Minibinder designs against a Microbacterium MarR family regulator

A phenylalanine on one of the target's helices stands out in the binding site, with a methionine one turn away and charged and polar residues on either side. The target is a DNA-binding MarR family transcriptional regulator from Microbacterium, and the binder is a helical protein of 85 residues. No binder here was made or tested, so structures and binding outcomes alike are computed.

Target sequence: MPSADAQRSAFASLLQELHDATMQAGFVTARRMNLSTTDAAAIEHIALAADPIGPAELSVRLGVTRSSATEIIDRLVRSGHIQRRRDEADGRRFRLVPTDEARELVAVELAPLERRIDEIGTAFTAQQQRVITEFLEAVATAHREFAIDGKPER

Starting binder sequence: GKISEEELEILVKIFDSIEFFLFEEALRRYKEGKISKEEFRKVLSLLQQLAILVSEFQSSGDEKKQEILVKIFQVIDQIISILSQ

The predicted pose of the binder on its target:
């Protein structure tokens, strides 16, 4: 069985399996946070962003309309999970900042998975990690470009 | 016609509860071997659609709410159909 099953063409299948596992983890996380799946996902995106994101980026990440994103933001502000902060560079825009409550919630509920992923990463050399990073980034870009190219106006 | 804000909040809570219930049922049946991996994947995809539809139901105008509500029930029916075989 050395040539089992099209392993070299399996990237799409592995990515689908990863997507399924990520969705399953998201339901578990949302239940532990006592939040809807959409609200939990929003908190995760806002709290884990390297740079603060605004409503437009949040709507894209969640796959919802801008009006839906606004409603989610209003709800999360009201519940004390996020704050709007006016962008210093562009005063007409707002950035979304997690509160200490949201940071703690994310840290408690996601920390075990994040630690496990970090441990998995230590099994790879720095060069291997760079290659893996490049692949994941390219795949993410391909997905975003496919979604744009699929619009009817093309 | 129009849905009060109190009625909307109740409906959204009901849909969220249904979403979690259907997820838990799908996971249980998958672990027990009663639905396939492909069926479980389909349910996960439909649950994601459901979450998005509920979010849009909450944020949309009254006329669009009716259209979205029909889609919500169609997605729920599809999930139940997979789970009840």
């Amino acid at each position: 069985m050395p040539s089992a099953d099209a392993q070299r063409s399996a990237f799409a299948s592995l990515l689908q399996e990863l997507h399924d596992a990520t969705m399953q983890a998201g339901f578990v996380t949302a239940r532990r946070m006592n939040l809807s799946t959409t609200d939990a996902a929003a908190i995760e995106h806002i709290a884990l962003a390297a740079d603060p994101i605004g409503p437009a980026e949040l709507s894209v990440r969640l796959g919802v309309t801008r009006s839906s994103a606004t409603e989610i933001i209003d709800r999360l502000v009201r519940s004390g999970h996020i704050q709007r902060r006016r962008d210093e560079a562009d005063g007409r825009r707002f950035r979304l900042v997690p509160t200490d409550e949201a940071r703690e919630l994310v840290a408690v509920e996601l920390a075990p998975l994040e630690r496990r992923i970090d441990e998995i990463g230590t099994a790879f050399t720095a060069q291997q990690q760079r290659v893996i990073t490049e692949f994941l980034e390219a795949v993410a870009t391909a997905h975003r470009e496919f979604a744009i190219d699929g619009k009817p106006e093309r | 016609g129009k849905i009060s804000e109190e009625e909307l909040e109740i409906l959204v809570k009901i849909f969220d509860s249904i979403e979690f219930f259907l997820f838990e049922e799908a996971l249980r049946r998958y672990k027990e071997g009663k639905i396939s991996k492909e069926e479980f994947r389909k349910v996960l995809s439909l649950l994601q659609q459901l979450a998005i539809l509920v979010s849009e139901f909450q944020s949309s105008g009254d006329e669009k709410k009716q259209e979205i509500l029909v889609k919500i029930f169609q997605v729920i029916d599809q999930i139940i159909s997979i789970l009840s075989q």

Each design is built from and compared with the parent, the best design up to that point. Residues belong to the binder unless marked as the target's.

Design 1. Through I18K/E19Q/A51G/S55D, the binder's predicted affinity falls sharply. In the parent, I18 has no stable target contact, E19 lies against target F27 and hydrogen-bonds to target T37, A51 grazes target T37 and T38, and S55 has a backbone hydrogen bond with target S68. The variant cannot be placed reliably, so no one replacement can be blamed.

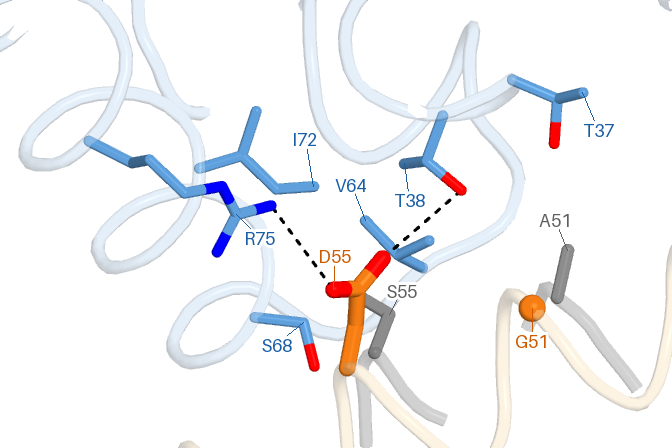
S55D and A51G near target T37, T38 and S68, with old side chains gray, new ones orange and target residues blue. The close-ups each come from a single predicted structure, whose polar contacts are dashed; the text counts only contacts that most of the models share.

Design 2. For the E19Q/S84N variant, we expect binding to be stronger than the parent's. Q19 keeps both the contact with target F27 and the hydrogen bond to target T37, while position 84 stays clear of the target. A neutral amide may be easier to bury beside an aromatic ring than a carboxylate, but the unchanged contacts do not establish this. Both replacements enter the parent.

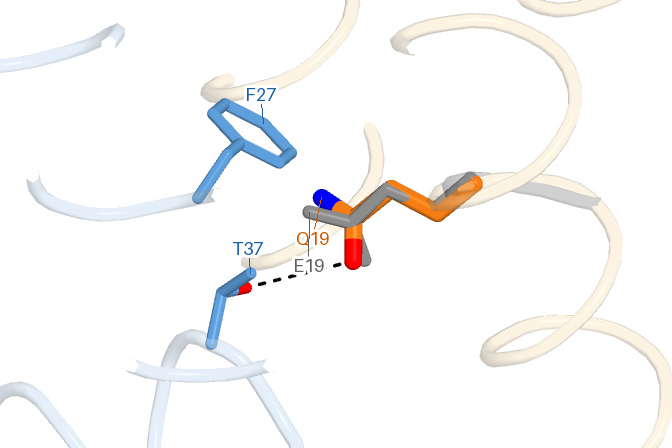
E19Q beside target F27 and T37.

Design 3. If the binder takes on L47V/Q58L, its engagement with the target will likely be severely impaired. L47 rests on target F27, and Q58 lies along target E71 and hydrogen-bonds to target R75. Leucine cannot make that bond, and valine is less comfortable in a helix than leucine. Either could contribute, as the variant has no dependable binding position.

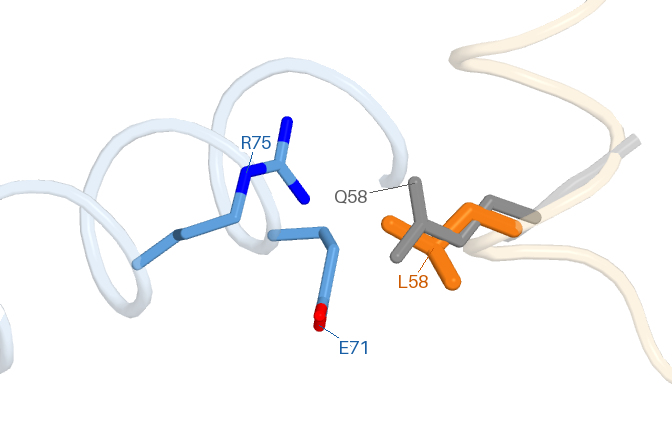
Q58L beside target E71 and R75.

Design 4. With E24W/S55N, modelled affinity drops steeply. Tryptophan cannot keep the salt bridge from E24 to target R31, and asparagine adds bulk where S55 meets target S68. The variant's placement is uncertain, leaving the two effects unresolved.

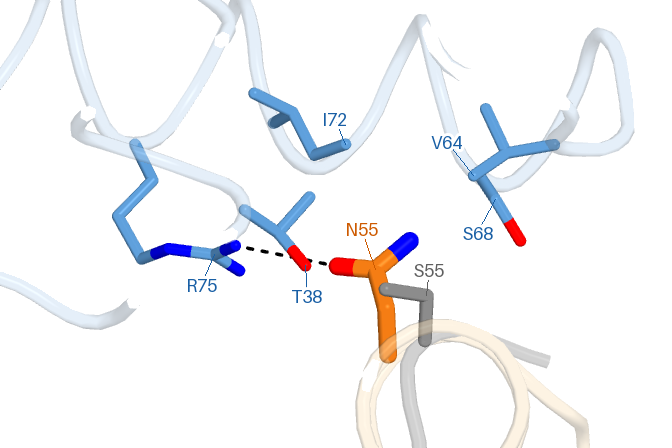
S55N among target T38, V64, S68, I72 and R75.

Design 5. The F40Y/L47A/A51G/S59A variant is expected to bind more tightly than the parent. Where F40 simply rested against target Q24, the Y40 hydroxyl allows a hydrogen bond. A47 still reaches target F27, and G51 still grazes target T37 and T38. A59 gives up serine's hydrogen bonds to target S67 and S68 and sits against target S68 and E71. S55 loses its bond to target S68, and Q58 its contact with target E71. Three smaller side chains may let the second helix settle more comfortably, although no replacement can be credited alone. All four are carried forward.

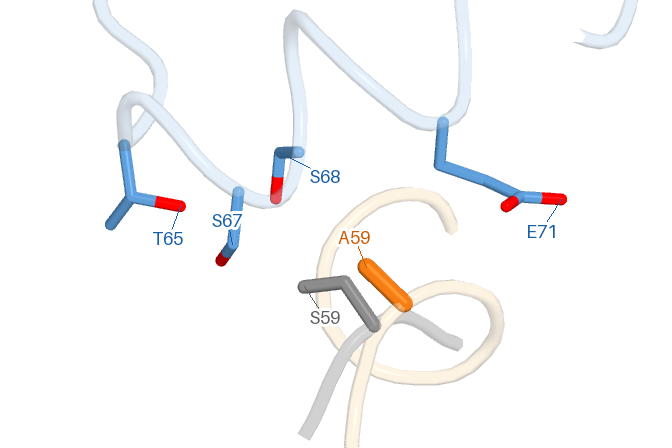
S59A beside target T65, S67, S68 and E71.

Design 6. Adding F23A/E24S will likely weaken the interaction. F23 spans target Q24, F27 and V28, whereas A23 touches only target F27 and has a backbone hydrogen bond with target Q24. S24 forfeits the salt bridge to target R31. Nearby, F20 trades target A30 and T37 for target V28, L27 moves against target Q24, and L44 leaves target F27. The new contacts apparently do not repay the lost ring and charge pair.

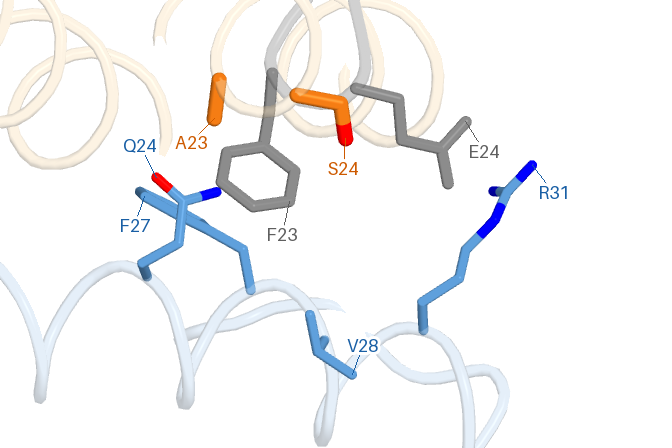
F23A and E24S facing target Q24, F27, V28 and R31.

Design 7. R41E/Q58D greatly lowers predicted affinity, and no credible complex emerges. In the parent, R41 forms salt bridges with target E17 and D20, and Q58 hydrogen-bonds to target R75. Glutamate would face two like charges, and aspartate at 58 is shorter and close to target E71, so repulsion is a plausible cause.

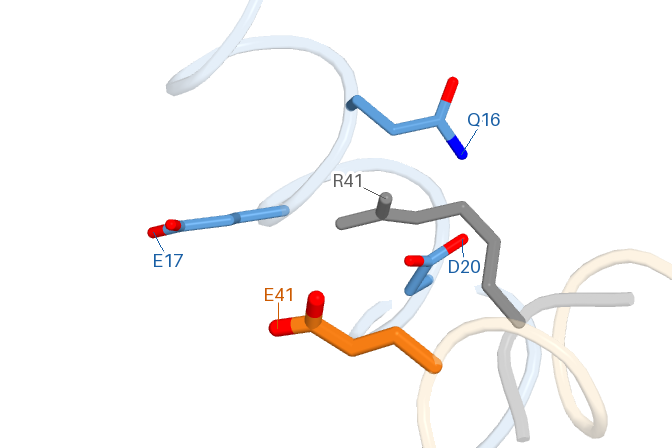
R41E facing target Q16, E17 and D20.

Design 8. For R41V/Q48D/G51Y/S55T, we expect binding far weaker than the parent's. The binder is modelled in a different position, with V41 off the target. D48 leaves target M23 for a salt bridge with target R93. Y51 lies against target P55, A56, R66 and A69 and hydrogen-bonds to target T70, while T55 bonds to target R66. Tyrosine may not fit where glycine sat, and the new contacts seem a poor substitute for the original interface.

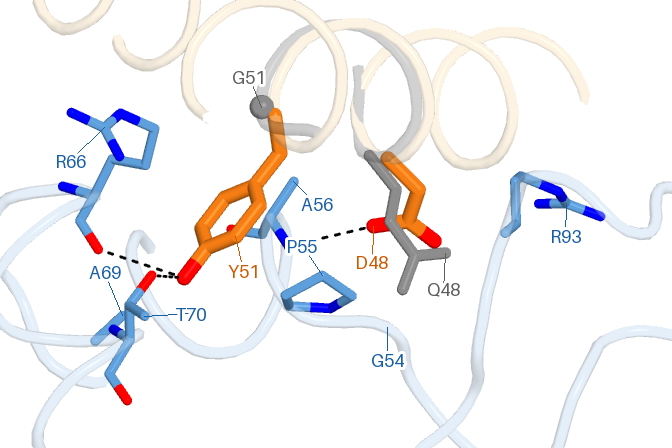
G51Y and Q48D near target P55, A56, R66, T70 and R93, with the parent superimposed on the variant's pose.

Design 9. If the binder acquires D16G/Q19N/K37L/Q48Y, its engagement will likely suffer badly. The replacements put flexible glycine near target S36, shorten the amide that bonds to target T37, remove the salt bridge to target E17, and bring a large ring to target M23. Without a trustworthy model of the complex, these cannot be separated.

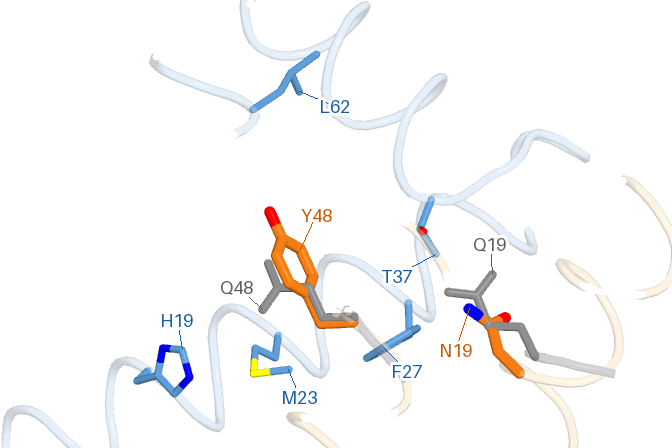
Q48Y and Q19N near target M23, F27, T37 and L62.

Design 10. Through I52L/S55N, computed affinity falls. I52 sits firmly against target V64, but L52 only brushes target V64 and T38. N55 turns serine's glancing contacts into hydrogen bonds with target R75 and the backbone of target S68, plus contact with target I72. Q58 also regains target E71. The looser nonpolar fit, or the cost of stripping water from the new polar groups, may outweigh these gains.

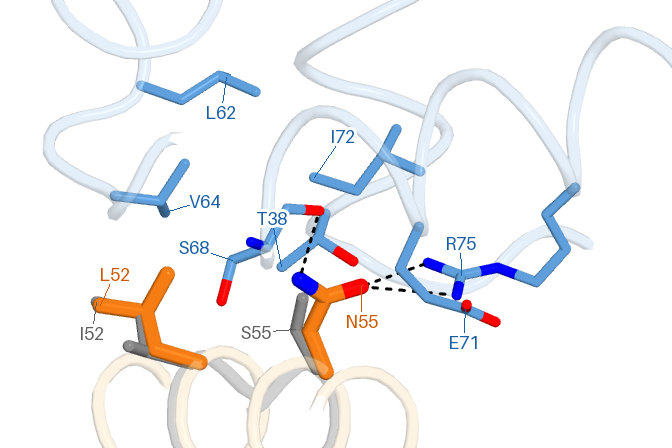
S55N and I52L near target V64, S68, I72 and R75.

Design 11. The F23W/Y40Q/R41K/E56H variant is expected to bind much more weakly, and its position on the target is unresolved. Tryptophan enlarges the ring beside target F27, and glutamine removes the tyrosine that bonds to target Q24. Lysine keeps the charge at 41 but may span target E17 and D20 less well than arginine. E56 only skims target T65 and S68. The individual costs are unknown.

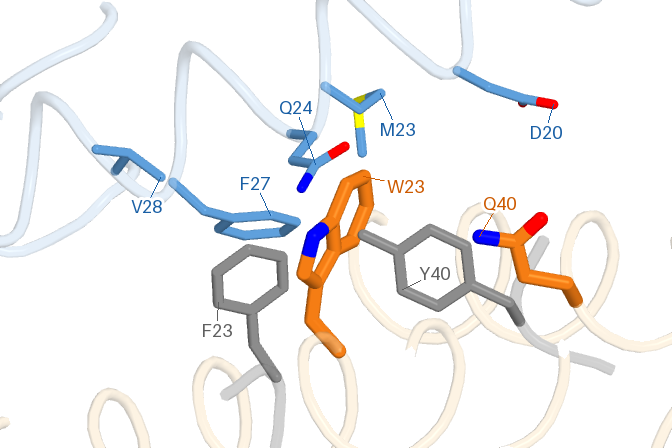
F23W and Y40Q near target M23, Q24, F27 and V28.

Design 12. With K42R/F57L, engagement will likely be preserved. Neither position has a lasting target contact before or after, consistent with the similar outcome. The parent is retained.

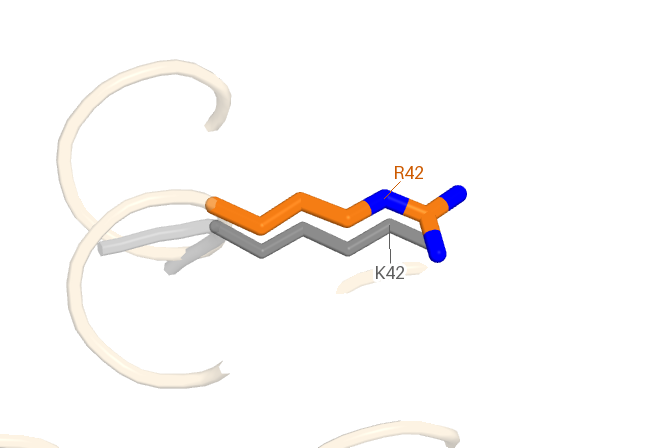
K42R, with no target residue near enough to be drawn.

Design 13. A47G/Q66F reduces predicted affinity. Glycine loses the contact that alanine's methyl makes with target F27, while position 66 remains off the target. Q19 also loses target F27, and F23 loses target Q24. The missing methyl and a more flexible helix offer the likelier explanation, though Q66F could act through the fold.

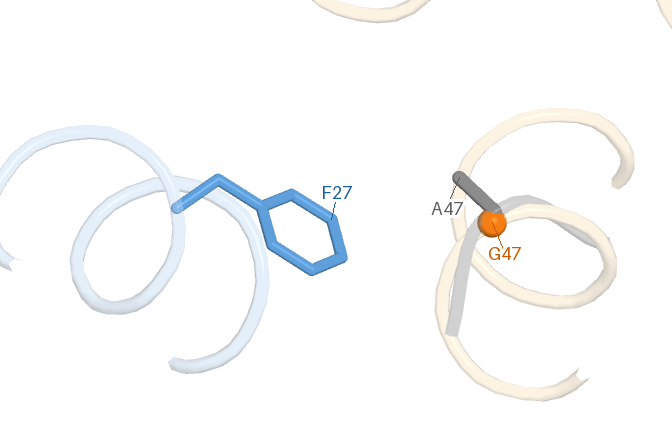
A47G beside target F27.

Design 14. For D16T/E24S/L27F/I52M, we expect far weaker binding, with no well-defined complex. In the parent, D16 and L27 make only light contact with target S36 and Q24, respectively. E24 pairs with target R31, and I52 rests on target V64. Both of these positions also change in earlier weaker designs, which suggests, without proving, that they matter here.

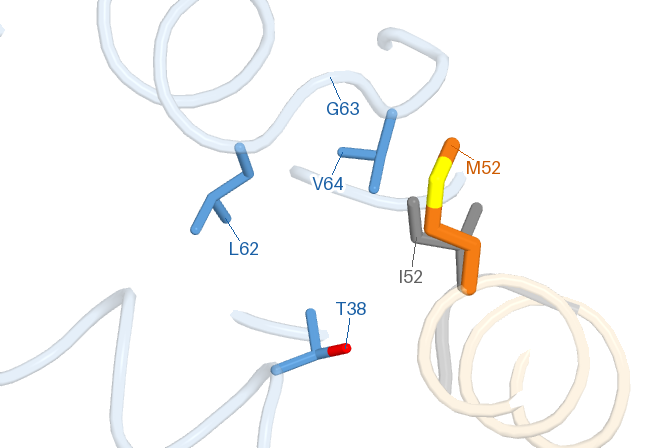
I52M near target T38, L62, G63 and V64.

Design 15. If the binder takes on D16L/A59R, its engagement will likely be greatly impaired. D16 only skirts target S36, while A59 fits against target S68 and E71. Arginine could in principle pair with that glutamate, but may be too large for the space. The variant's placement is too uncertain to confirm this.

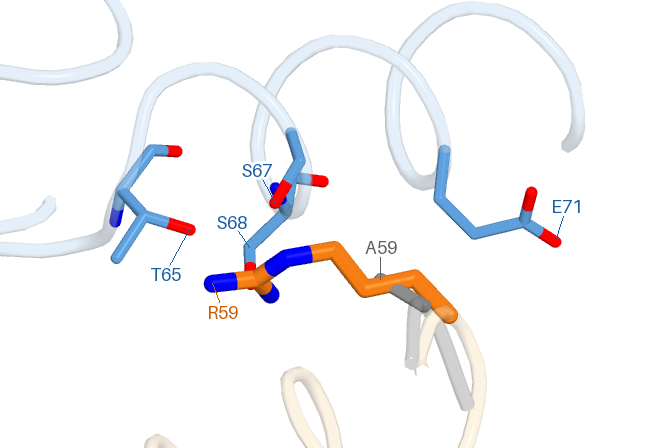
A59R near target S67, S68 and E71, with the variant superimposed on the parent's pose.

Design 16. Through F23Y/K37R/S45A/Q48M, modelled affinity declines. Y23 retains target Q24 and F27 but loses target V28. R37 keeps the salt bridge to target E17 and adds one to target D20. Position 45 still grazes target M23, and M48 rests against it as glutamine did. The more polar ring may suit this patch less well, but the contacts give no clear explanation.

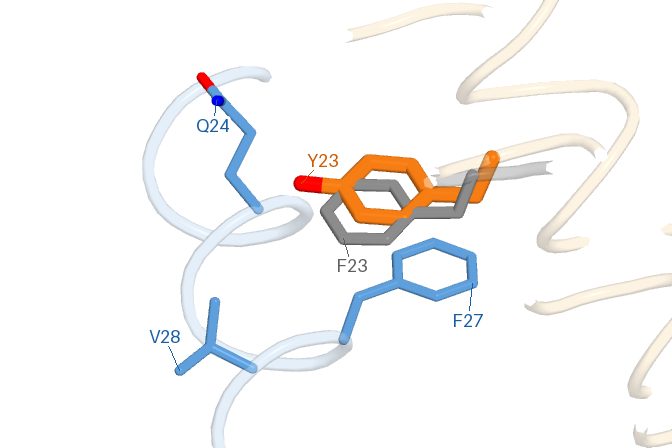
F23Y beside target Q24, F27 and V28.

Design 17. The R41Q/A59L variant is expected to bind far more weakly than the parent. Q41 still touches and hydrogen-bonds to target D20, but both salt bridges and the contact with target Q16 disappear. L59 keeps target E71 and loses target S68, while G51 gains a backbone hydrogen bond with target T38. Lost charge pairing and added bulk at 59 may both contribute.

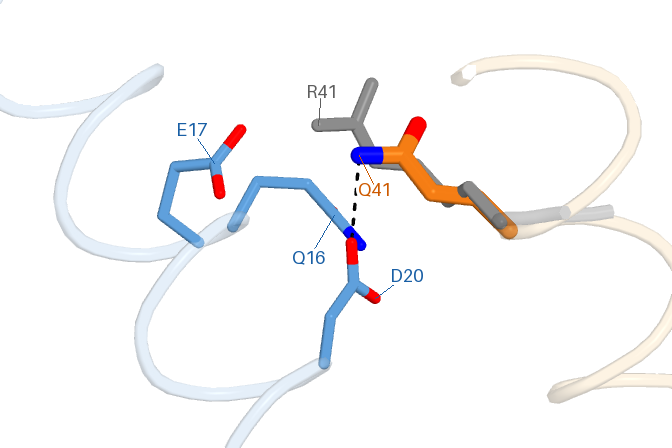
R41Q facing target Q16, E17 and D20.

Design 5 is the best overall and carries E19Q/F40Y/L47A/A51G/S59A/S84N relative to the start. Its interface is modelled with confidence, and its predicted binding is far stronger than the starting binder's.

Final binder sequence: GKISEEELEILVKIFDSIQFFLFEEALRRYKEGKISKEEYRKVLSLAQQLGILVSEFQASGDEKKQEILVKIFQVIDQIISILNQ

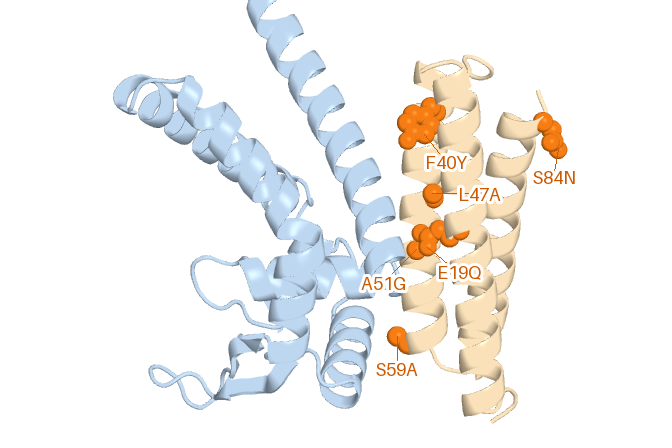
The final complex, with the target pale blue, the binder pale orange and side chains that differ from the start shown as orange spheres.

Because every design changes several residues, the preferences of single positions remain inferences. The predictions favor enclosing target F27 with the rings of F20 and F23, the nonpolar side chains of L44 and A47, and a neutral Q19 that also bonds to target T37. Around this core, they favor matched charges and hydrogen bonds: K37 and R41 at target E17 and D20, E24 at target R31, Y40 at target Q24, and Q58 at target R75. Q48 covers target M23, I52 meets target V64, and the side chains at 51, 55 and 59 are best kept small.

The predictions weigh against replacing R41, even with lysine, removing the charge at 24, altering the F23 ring, trimming 47 to glycine, or placing a large side chain at 51 or 59. Added hydrogen bonds and salt bridges do not by themselves improve predicted binding when they come with a poorer fit elsewhere.